The target is the Obg domain of the GTPase Obg from Ralstonia pickettii: MKFIDEARIEVIAGDGGNGSASMRREKFVPFGGPDGGDGGRGGSVWAVADRNINTLIDYRFAKKHLARNGENGRGADCYGAAGDDITLRMPVGTAIYDADTEELIADLTIDGQRLCLAQGGEGGWGNIHFKSSTNRAPRQKTDGKAGERRNLRLELKVL

The starting nanobody, numbered sequentially rather than by an antibody scheme: ELQLVESGGGLVQAGGSLTVSCAASGFTFSSYDMGWSRQAPGKERELVAAIYTRGSTDYADTVKGRFTISRDNAKNTLYLQMNSLKPEDTAMYYCAKGRSRDGDDPPYWGQGTQVTVSG

Modelled complex:
């Protein structure tokens, strides 16, 4: 006799942080470039198979799983910190479906098997990358990119 | 010694295509985000395309659909395929080393390669 344990969750990777357009510079470093640093990468959401977990019950109660955003870049060459990843531990034998399309994304069959469920967004480029001989304090920068967001259906066959 | 050497620029007719490339040395190429910027006379430098260590890409709106950035990590080479070129694409094109996966490295730019679009 088989029993099916099932949960529906949303996974939300972190956004990348924005690059900085800082204009202040140390006064004794002529043309050392703009000082706005890059934004950090957003954190990703991972699944890991764990033989010591036998049920999806925690995922029936905790439906939304967010990784951290990356931090914005700052002046004085301060890059934004990357956002922390999160890891969702699941039973060995968990099948993961895209809940919107019903496609099988992965089947976690091996203890310790690891899968990225949602990738964090890339950090933006700070104005440090746009210095030129004609613009020694550029105002250009790029924004961070949104992290992936997915609706998932988890399915475990209990023997 | 860190080097970025752009090549492949030239004169091309409007509507034509051109590939520029950037040979990289002196650093672990695969560990860095890379990009192309450009600067036309009298204008500010702008980021045209970026390719990230995780494989994603990004494009300025003005080139989206026409330009393709790619990299070959085995050859330490960055590419920009430019299609449907317009006179407004005339600029010096620079290879840019972005952020490393592992830390805060200073940015670096190459000497540039000139692309001129006539017509």
């Amino acid at each position: 006799m088989k029993f099916i344990d099932e949960a529906r969750i949303e996974v939300i990777a972190g956004d990348g942080g924005n690059g900085s357009a800082s204009m202040r510079r140390e006064k004794f470093v002529p043309f050392g470039g703009p000082d706005g640093g890059d934004g950090g990468r957003g954190g990703s959401v991972w699944a890991v198979a764990d033989r010591n977990i036998n049920t999806l019950i925690d995922y029936r109660f905790a439906k939304k799983h967010l990784a951290r955003n990356g931090e914005n870049g700052r002046g004085a060459d301060c890059y934004g910190a990357a956002g922390d990843d999160i890891t969702l531990r699941m039973p060995v034998g968990t099948a993961i479906y895209d809940a919107d399309t019903e496609e099988l994304i992965a089947d976690l069959t091996i203890d310790g098997q690891r899968l990225c469920l949602a990738q964090g967004g890339e950090g933006g480029w700070g104005n440090i990358h746009f210095k030129s001989s004609t613009n020694r304090a550029p105002r250009q920068k790029t924004d961070g990119k949104a992290g992936e967001r997915r609706n998932l259906r988890l399915e475990l066959k209990v023997l | 010694e860190l080097q970025l050497v752009e090549s492949g620029g030239g004169l091309v007719q409007a509507g034509g295509s051109l590939t520029v490339s950037c040979a990289a040395s002196g650093f672990t190429f695969s560990s860095y985000d890379m990009g192309w910027s450009r600067q036309a006379p009298g204008k500010e430098r702008e980021l045209v395309a970026a390719i990230y260590t995780r494989g994603s890409t990004d494009y300025a709106d003005t080139v989206k659909g026409r330009f393709t950035i790619s990299r070959d990590n085995a050859k330490n080479t960055l590419y920009l395929q430019m299609n449907s070129l317009k006179p407004e694409d005339t600029a010096m094109y620079y290879c840019a080393k972005g952020r490393s996966r592992d830390g805060d490295d200073p940015p670096y730019w190459g000497q540039g390669t000139q692309v001129t679009v006539s017509g």

Nothing here is measured in a lab: structures and outcomes alike are computed predictions.

## Step 1: R101Y and P106E

Problem: In the binder's CDR3 loop, Arg101 grazes target Arg41, and Pro106 has no consistent partner. What do R101Y and P106E do together?

Solution: Predicted affinity is about the same, so the starting design remains the incumbent, the best so far. The modelled complex is too uncertain to show new contacts.

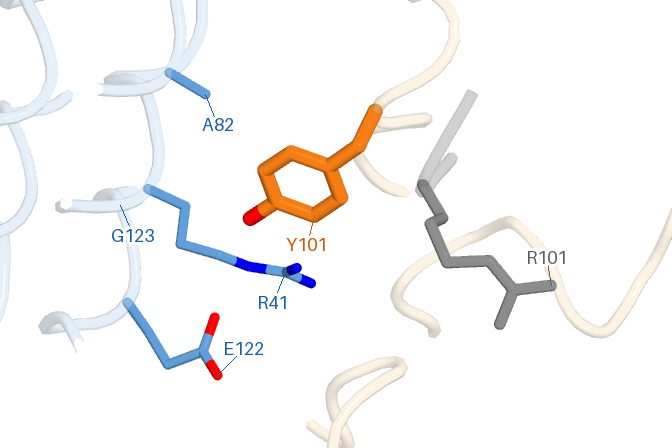
R101Y near target Arg41 and Glu122, with the old side chain gray, the new one orange and target residues blue. Dashes in these pictures mark polar contacts in a single prediction; the text counts only contacts that most of the models share.

## Step 2: R54G and R101Y

Problem: Binder Arg54, in CDR2, forms a salt bridge with target Glu122, hydrogen-bonds to the Gly120 backbone, and rests against Gln119 and the like-charged Arg41. What if R54G accompanies R101Y?

Solution: Predicted affinity is lower, and both edits are dropped. No reliable pose emerges. Losing the side chain at 54 may cost contacts, but neither edit is isolated.

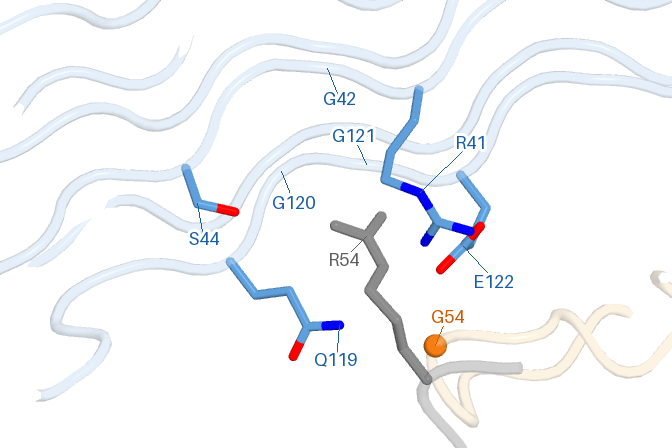
R54G beside target Arg41, Gln119, Gly120 and Glu122.

## Step 3: R54S and G98A

Problem: R54S replaces the same arginine, while G98A adds a methyl group where CDR3 brushes target Trp125 and His129. How does this pair fare?

Solution: The incumbent stays, as predicted affinity is lower. With the binder's placement uncertain, contacts cannot tell us which edit is responsible.

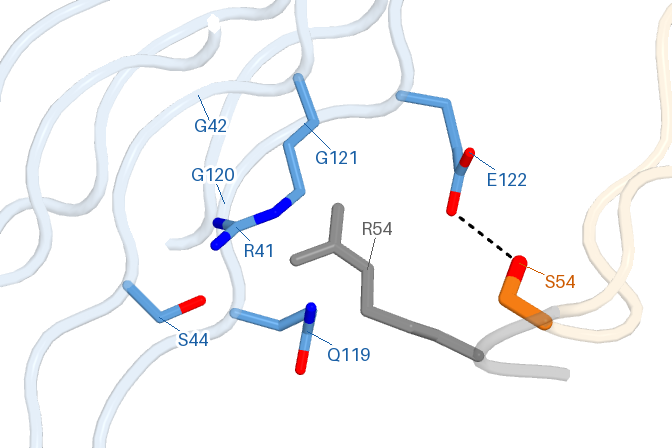
R54S with target Arg41, Gln119 and Glu122.

## Step 4: R54T

Problem: What happens when R54T alone removes the binder's salt bridge to target Glu122?

Solution: Predicted affinity hardly moves, and the edit is not kept. Binder Thr54 hydrogen-bonds to target Glu122, while several framework contacts rearrange. The new bond may partly replace the salt bridge, making arginine dispensable.

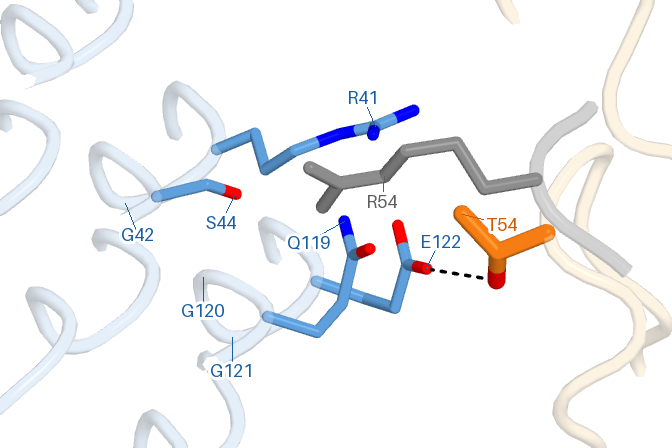
R54T near target Arg41, Gln119 and Glu122.

## Step 5: R54T and P107Y

Problem: Binder Pro107, in CDR3, lies against target Ile128 and His129. What comes of combining P107Y with R54T?

Solution: The pair gives lower predicted affinity and is set aside. There is no dependable pose, but R54T alone is neutral, so suspicion falls on P107Y. Tyrosine may be too large here, or the loop may need proline's rigidity.

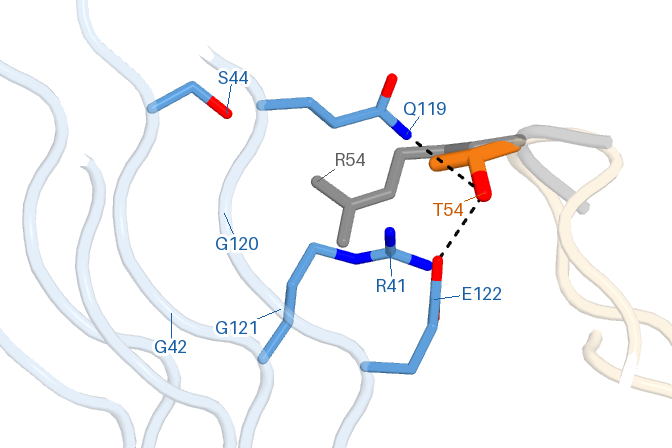
R54T alongside target Arg41, Gln119 and Glu122.

## Step 6: A96M

Problem: At the base of CDR3, binder Ala96 only just reaches target Trp125. Does the longer side chain of A96M make a difference?

Solution: Predicted affinity is essentially unchanged, and alanine stays. The structure is too uncertain to say where methionine sits.

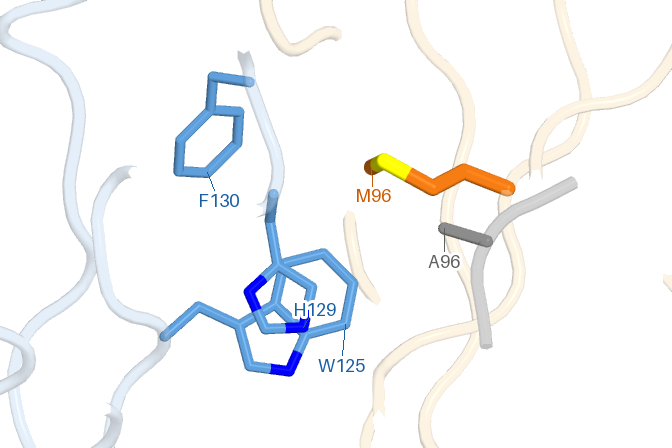
A96M with target Trp125, His129 and Phe130.

## Step 7: S31T and D33K

Problem: In the binder's CDR1, Ser31 has no lasting contact, while Asp33 forms a salt bridge with target Arg41 but lies near the target's negative Glu122. What follows from S31T and the charge reversal D33K?

Solution: Predicted affinity is far higher, making this the new incumbent. The pose shifts. Binder Lys33 pairs with target Asp38, hydrogen-bonds to the backbone of Gly123 and Gly124, and leans on Trp125. Binder Tyr52 gains contacts with target Trp125 and Thr142, though some framework hydrogen bonds disappear.

Lysine seems suited to this site, with a positive tip for the carboxylate and backbone oxygens and a hydrocarbon stem for the ring. Binder Thr31 still has no regular partner, so D33K is the likelier cause, though it is not tested alone.

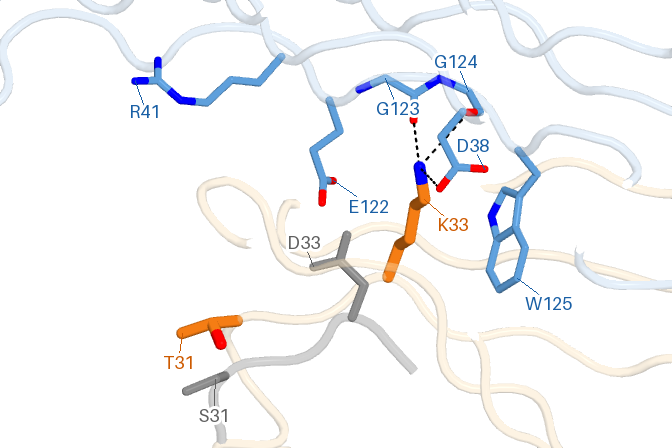
D33K and S31T with target Asp38, Gly123, Gly124 and Trp125.

## Step 8: T53R and A96V

Problem: Binder Thr53, in CDR2, now nestles against target Glu122, hydrogen-bonding through both side chain and backbone. Binder Ala96 rests on target Trp125. What do the larger residues of T53R and A96V bring?

Solution: Predicted affinity is lower, so neither is kept. Binder Arg53 makes a salt bridge to target Glu122 and a hydrogen bond to Gln119, and binder Val96 keeps the tryptophan contact. These contacts do not explain the loss, which could come from either edit.

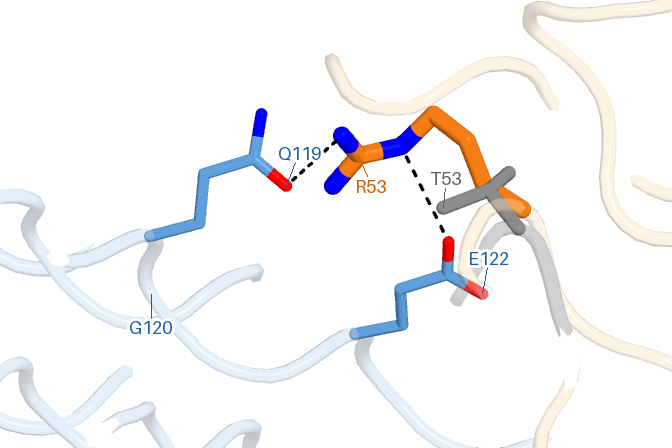
T53R beside target Gln119, Gly120 and Glu122.

## Step 9: R54T and D102Y

Problem: Binder Arg54 now pairs with target Glu148 and touches Gln119 and the Ala146 backbone. In CDR3, Asp102 pairs with target Arg41. What if R54T and D102Y remove both salt bridges?

Solution: Predicted affinity stays about level, and the incumbent holds. The backbones of binder Thr54 and Tyr102 hydrogen-bond to target Glu122 and Tyr79 respectively, perhaps offsetting the lost charge pairs.

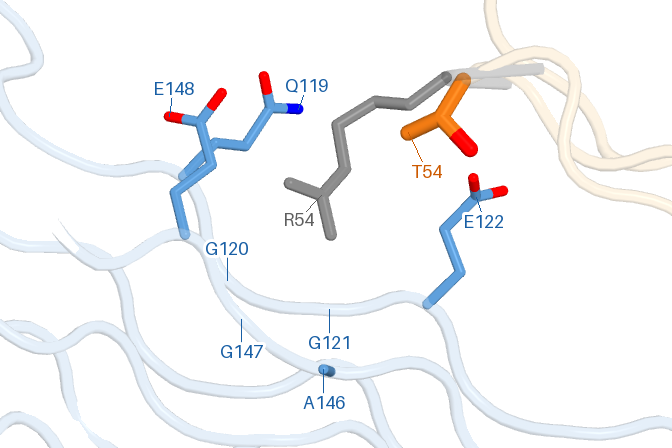
R54T with target Gln119, Glu122, Ala146 and Glu148.

## Step 10: K33E and R54T

Problem: K33E reverses the binder's charge facing target Asp38, and R54T again removes the partner of target Glu148. How does the design respond?

Solution: Predicted affinity is far lower, and the pair is discarded. No trustworthy pose remains. Since R54T is tolerated in steps 4 and 9, K33E is the probable cause: glutamate would repel target Asp38 and cannot donate lysine's hydrogen bonds.

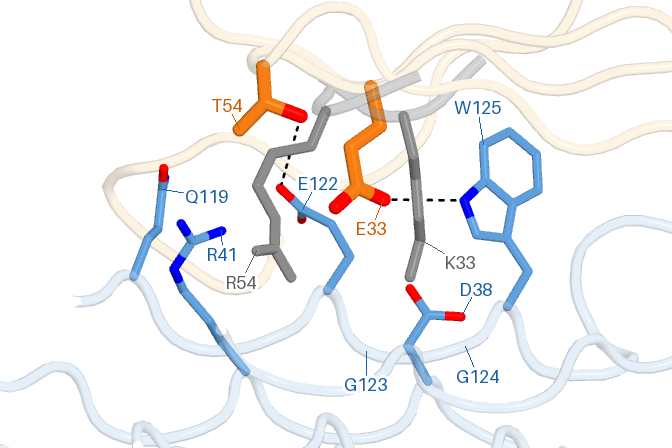
K33E and R54T near target Asp38, Gln119, Glu122 and Trp125.

## Step 11: D104M

Problem: Binder Asp104, in CDR3, has no stable target contact in the incumbent. What does the hydrophobic swap D104M do?

Solution: Little changes in predicted affinity, and the edit is left behind. Binder Met104 settles against target Tyr79, a contact that apparently adds little.

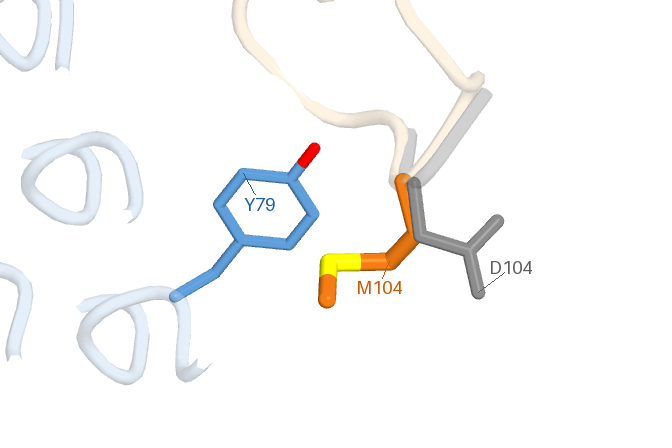
D104M next to target Tyr79.

## Step 12: T53H

Problem: Binder Thr53 holds target Glu122 through hydrogen bonds and close packing. What happens when T53H puts a ring there?

Solution: Threonine stays, because predicted affinity is lower with histidine. Binder His53 touches and hydrogen-bonds to both target Gln119 and Glu122, so contacts alone do not explain the drop. Taken with step 8, it suggests that compact threonine fits better than larger side chains.

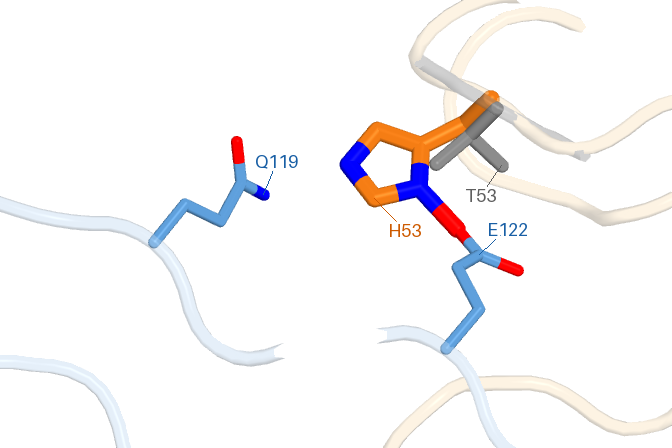
T53H with target Gln119 and Glu122.

## Step 13: R101Y

Problem: Binder Arg101 touches target Gln119 and sits near the target's positive Arg41. What does R101Y do alone on this incumbent?

Solution: Predicted affinity is slightly higher, and the edit is kept. Binder Tyr101 lies against target Arg41, Gln119, Gly120 and Glu122, hydrogen-bonding to Ser44 and the Gly120 backbone. A neutral ring plausibly relieves repulsion while filling space. In steps 1 and 2, the partner edits or the earlier pose may mask this small benefit.

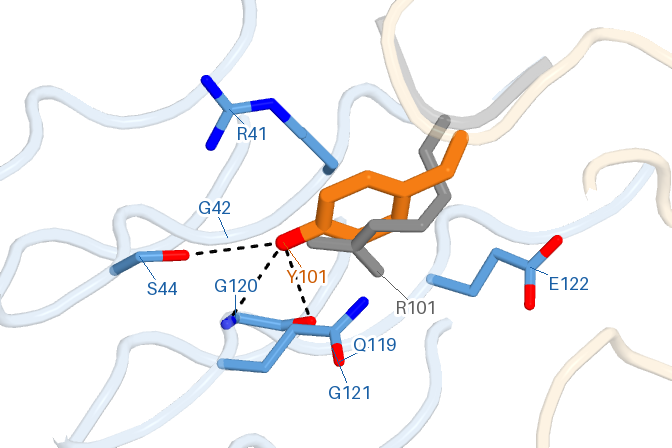
R101Y among target Arg41, Ser44, Gln119, Gly120 and Glu122.

## Step 14: P106W

Problem: Binder Pro106 still makes no persistent contact with the target. What is the effect of P106W?

Solution: Predicted affinity is far lower, so proline remains. No pose is reliable enough to supply an explanation. Glutamate here, paired with R101Y, is tolerated in step 1, so tryptophan's bulk may disturb CDR3, or proline may matter more in the shifted pose.

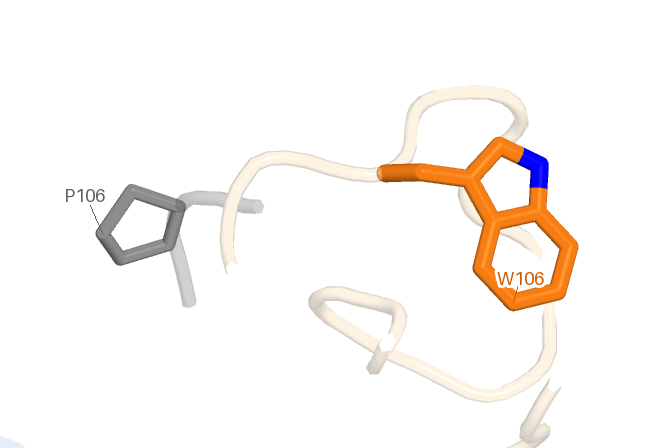
P106W, with the old binder laid onto the new pose and no target residue close enough to draw.

## Step 15: S56E

Problem: Binder Ser56, in CDR2, makes only glancing contact with target Lys145. What does the longer, acidic side chain of S56E do?

Solution: Predicted affinity is higher, and the edit joins the incumbent. Binder Glu56 lies along target Lys145, though it also approaches the target's negative Glu122. Packing and general attraction to the lysine may outweigh that repulsion, even without a modelled salt bridge.

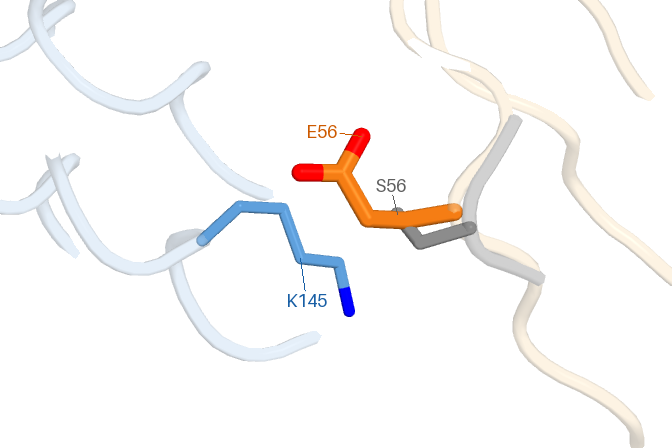
S56E beside target Lys145.

## What this target wants

The best design carries S31T, D33K, S56E and R101Y: ELQLVESGGGLVQAGGSLTVSCAASGFTFSTYKMGWSRQAPGKERELVAAIYTRGETDYADTVKGRFTISRDNAKNTLYLQMNSLKPEDTAMYYCAKGRSYDGDDPPYWGQGTQVTVSG

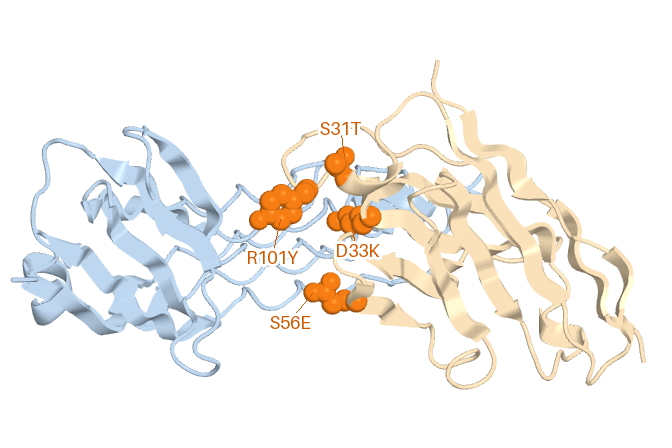
The whole final complex, with the target pale blue, the binder pale orange and side chains that differ from the start as orange spheres.

Its predicted affinity is far higher than the starting design's, though confidence in the modelled interface is moderate.

The predictions favor lysine at binder position 33, reaching target Asp38 and the backbone beside Trp125. They also favor a compact threonine at 53 against target Glu122, glutamate at 56 by target Lys145 and, more mildly, tyrosine at 101 by target Arg41. Other modelled contacts go untested: binder Tyr52 on target Trp125, binder Asp58 with target Lys145, and framework Arg45 and Leu47 on target Phe130.

Binder position 54 tolerates threonine and 104 tolerates methionine, without predicted gain. The predictions argue against histidine at 53 and tryptophan at 106. From paired edits, they also suggest avoiding an acid at 33, arginine at 53, glycine or serine at 54, and tyrosine at 107.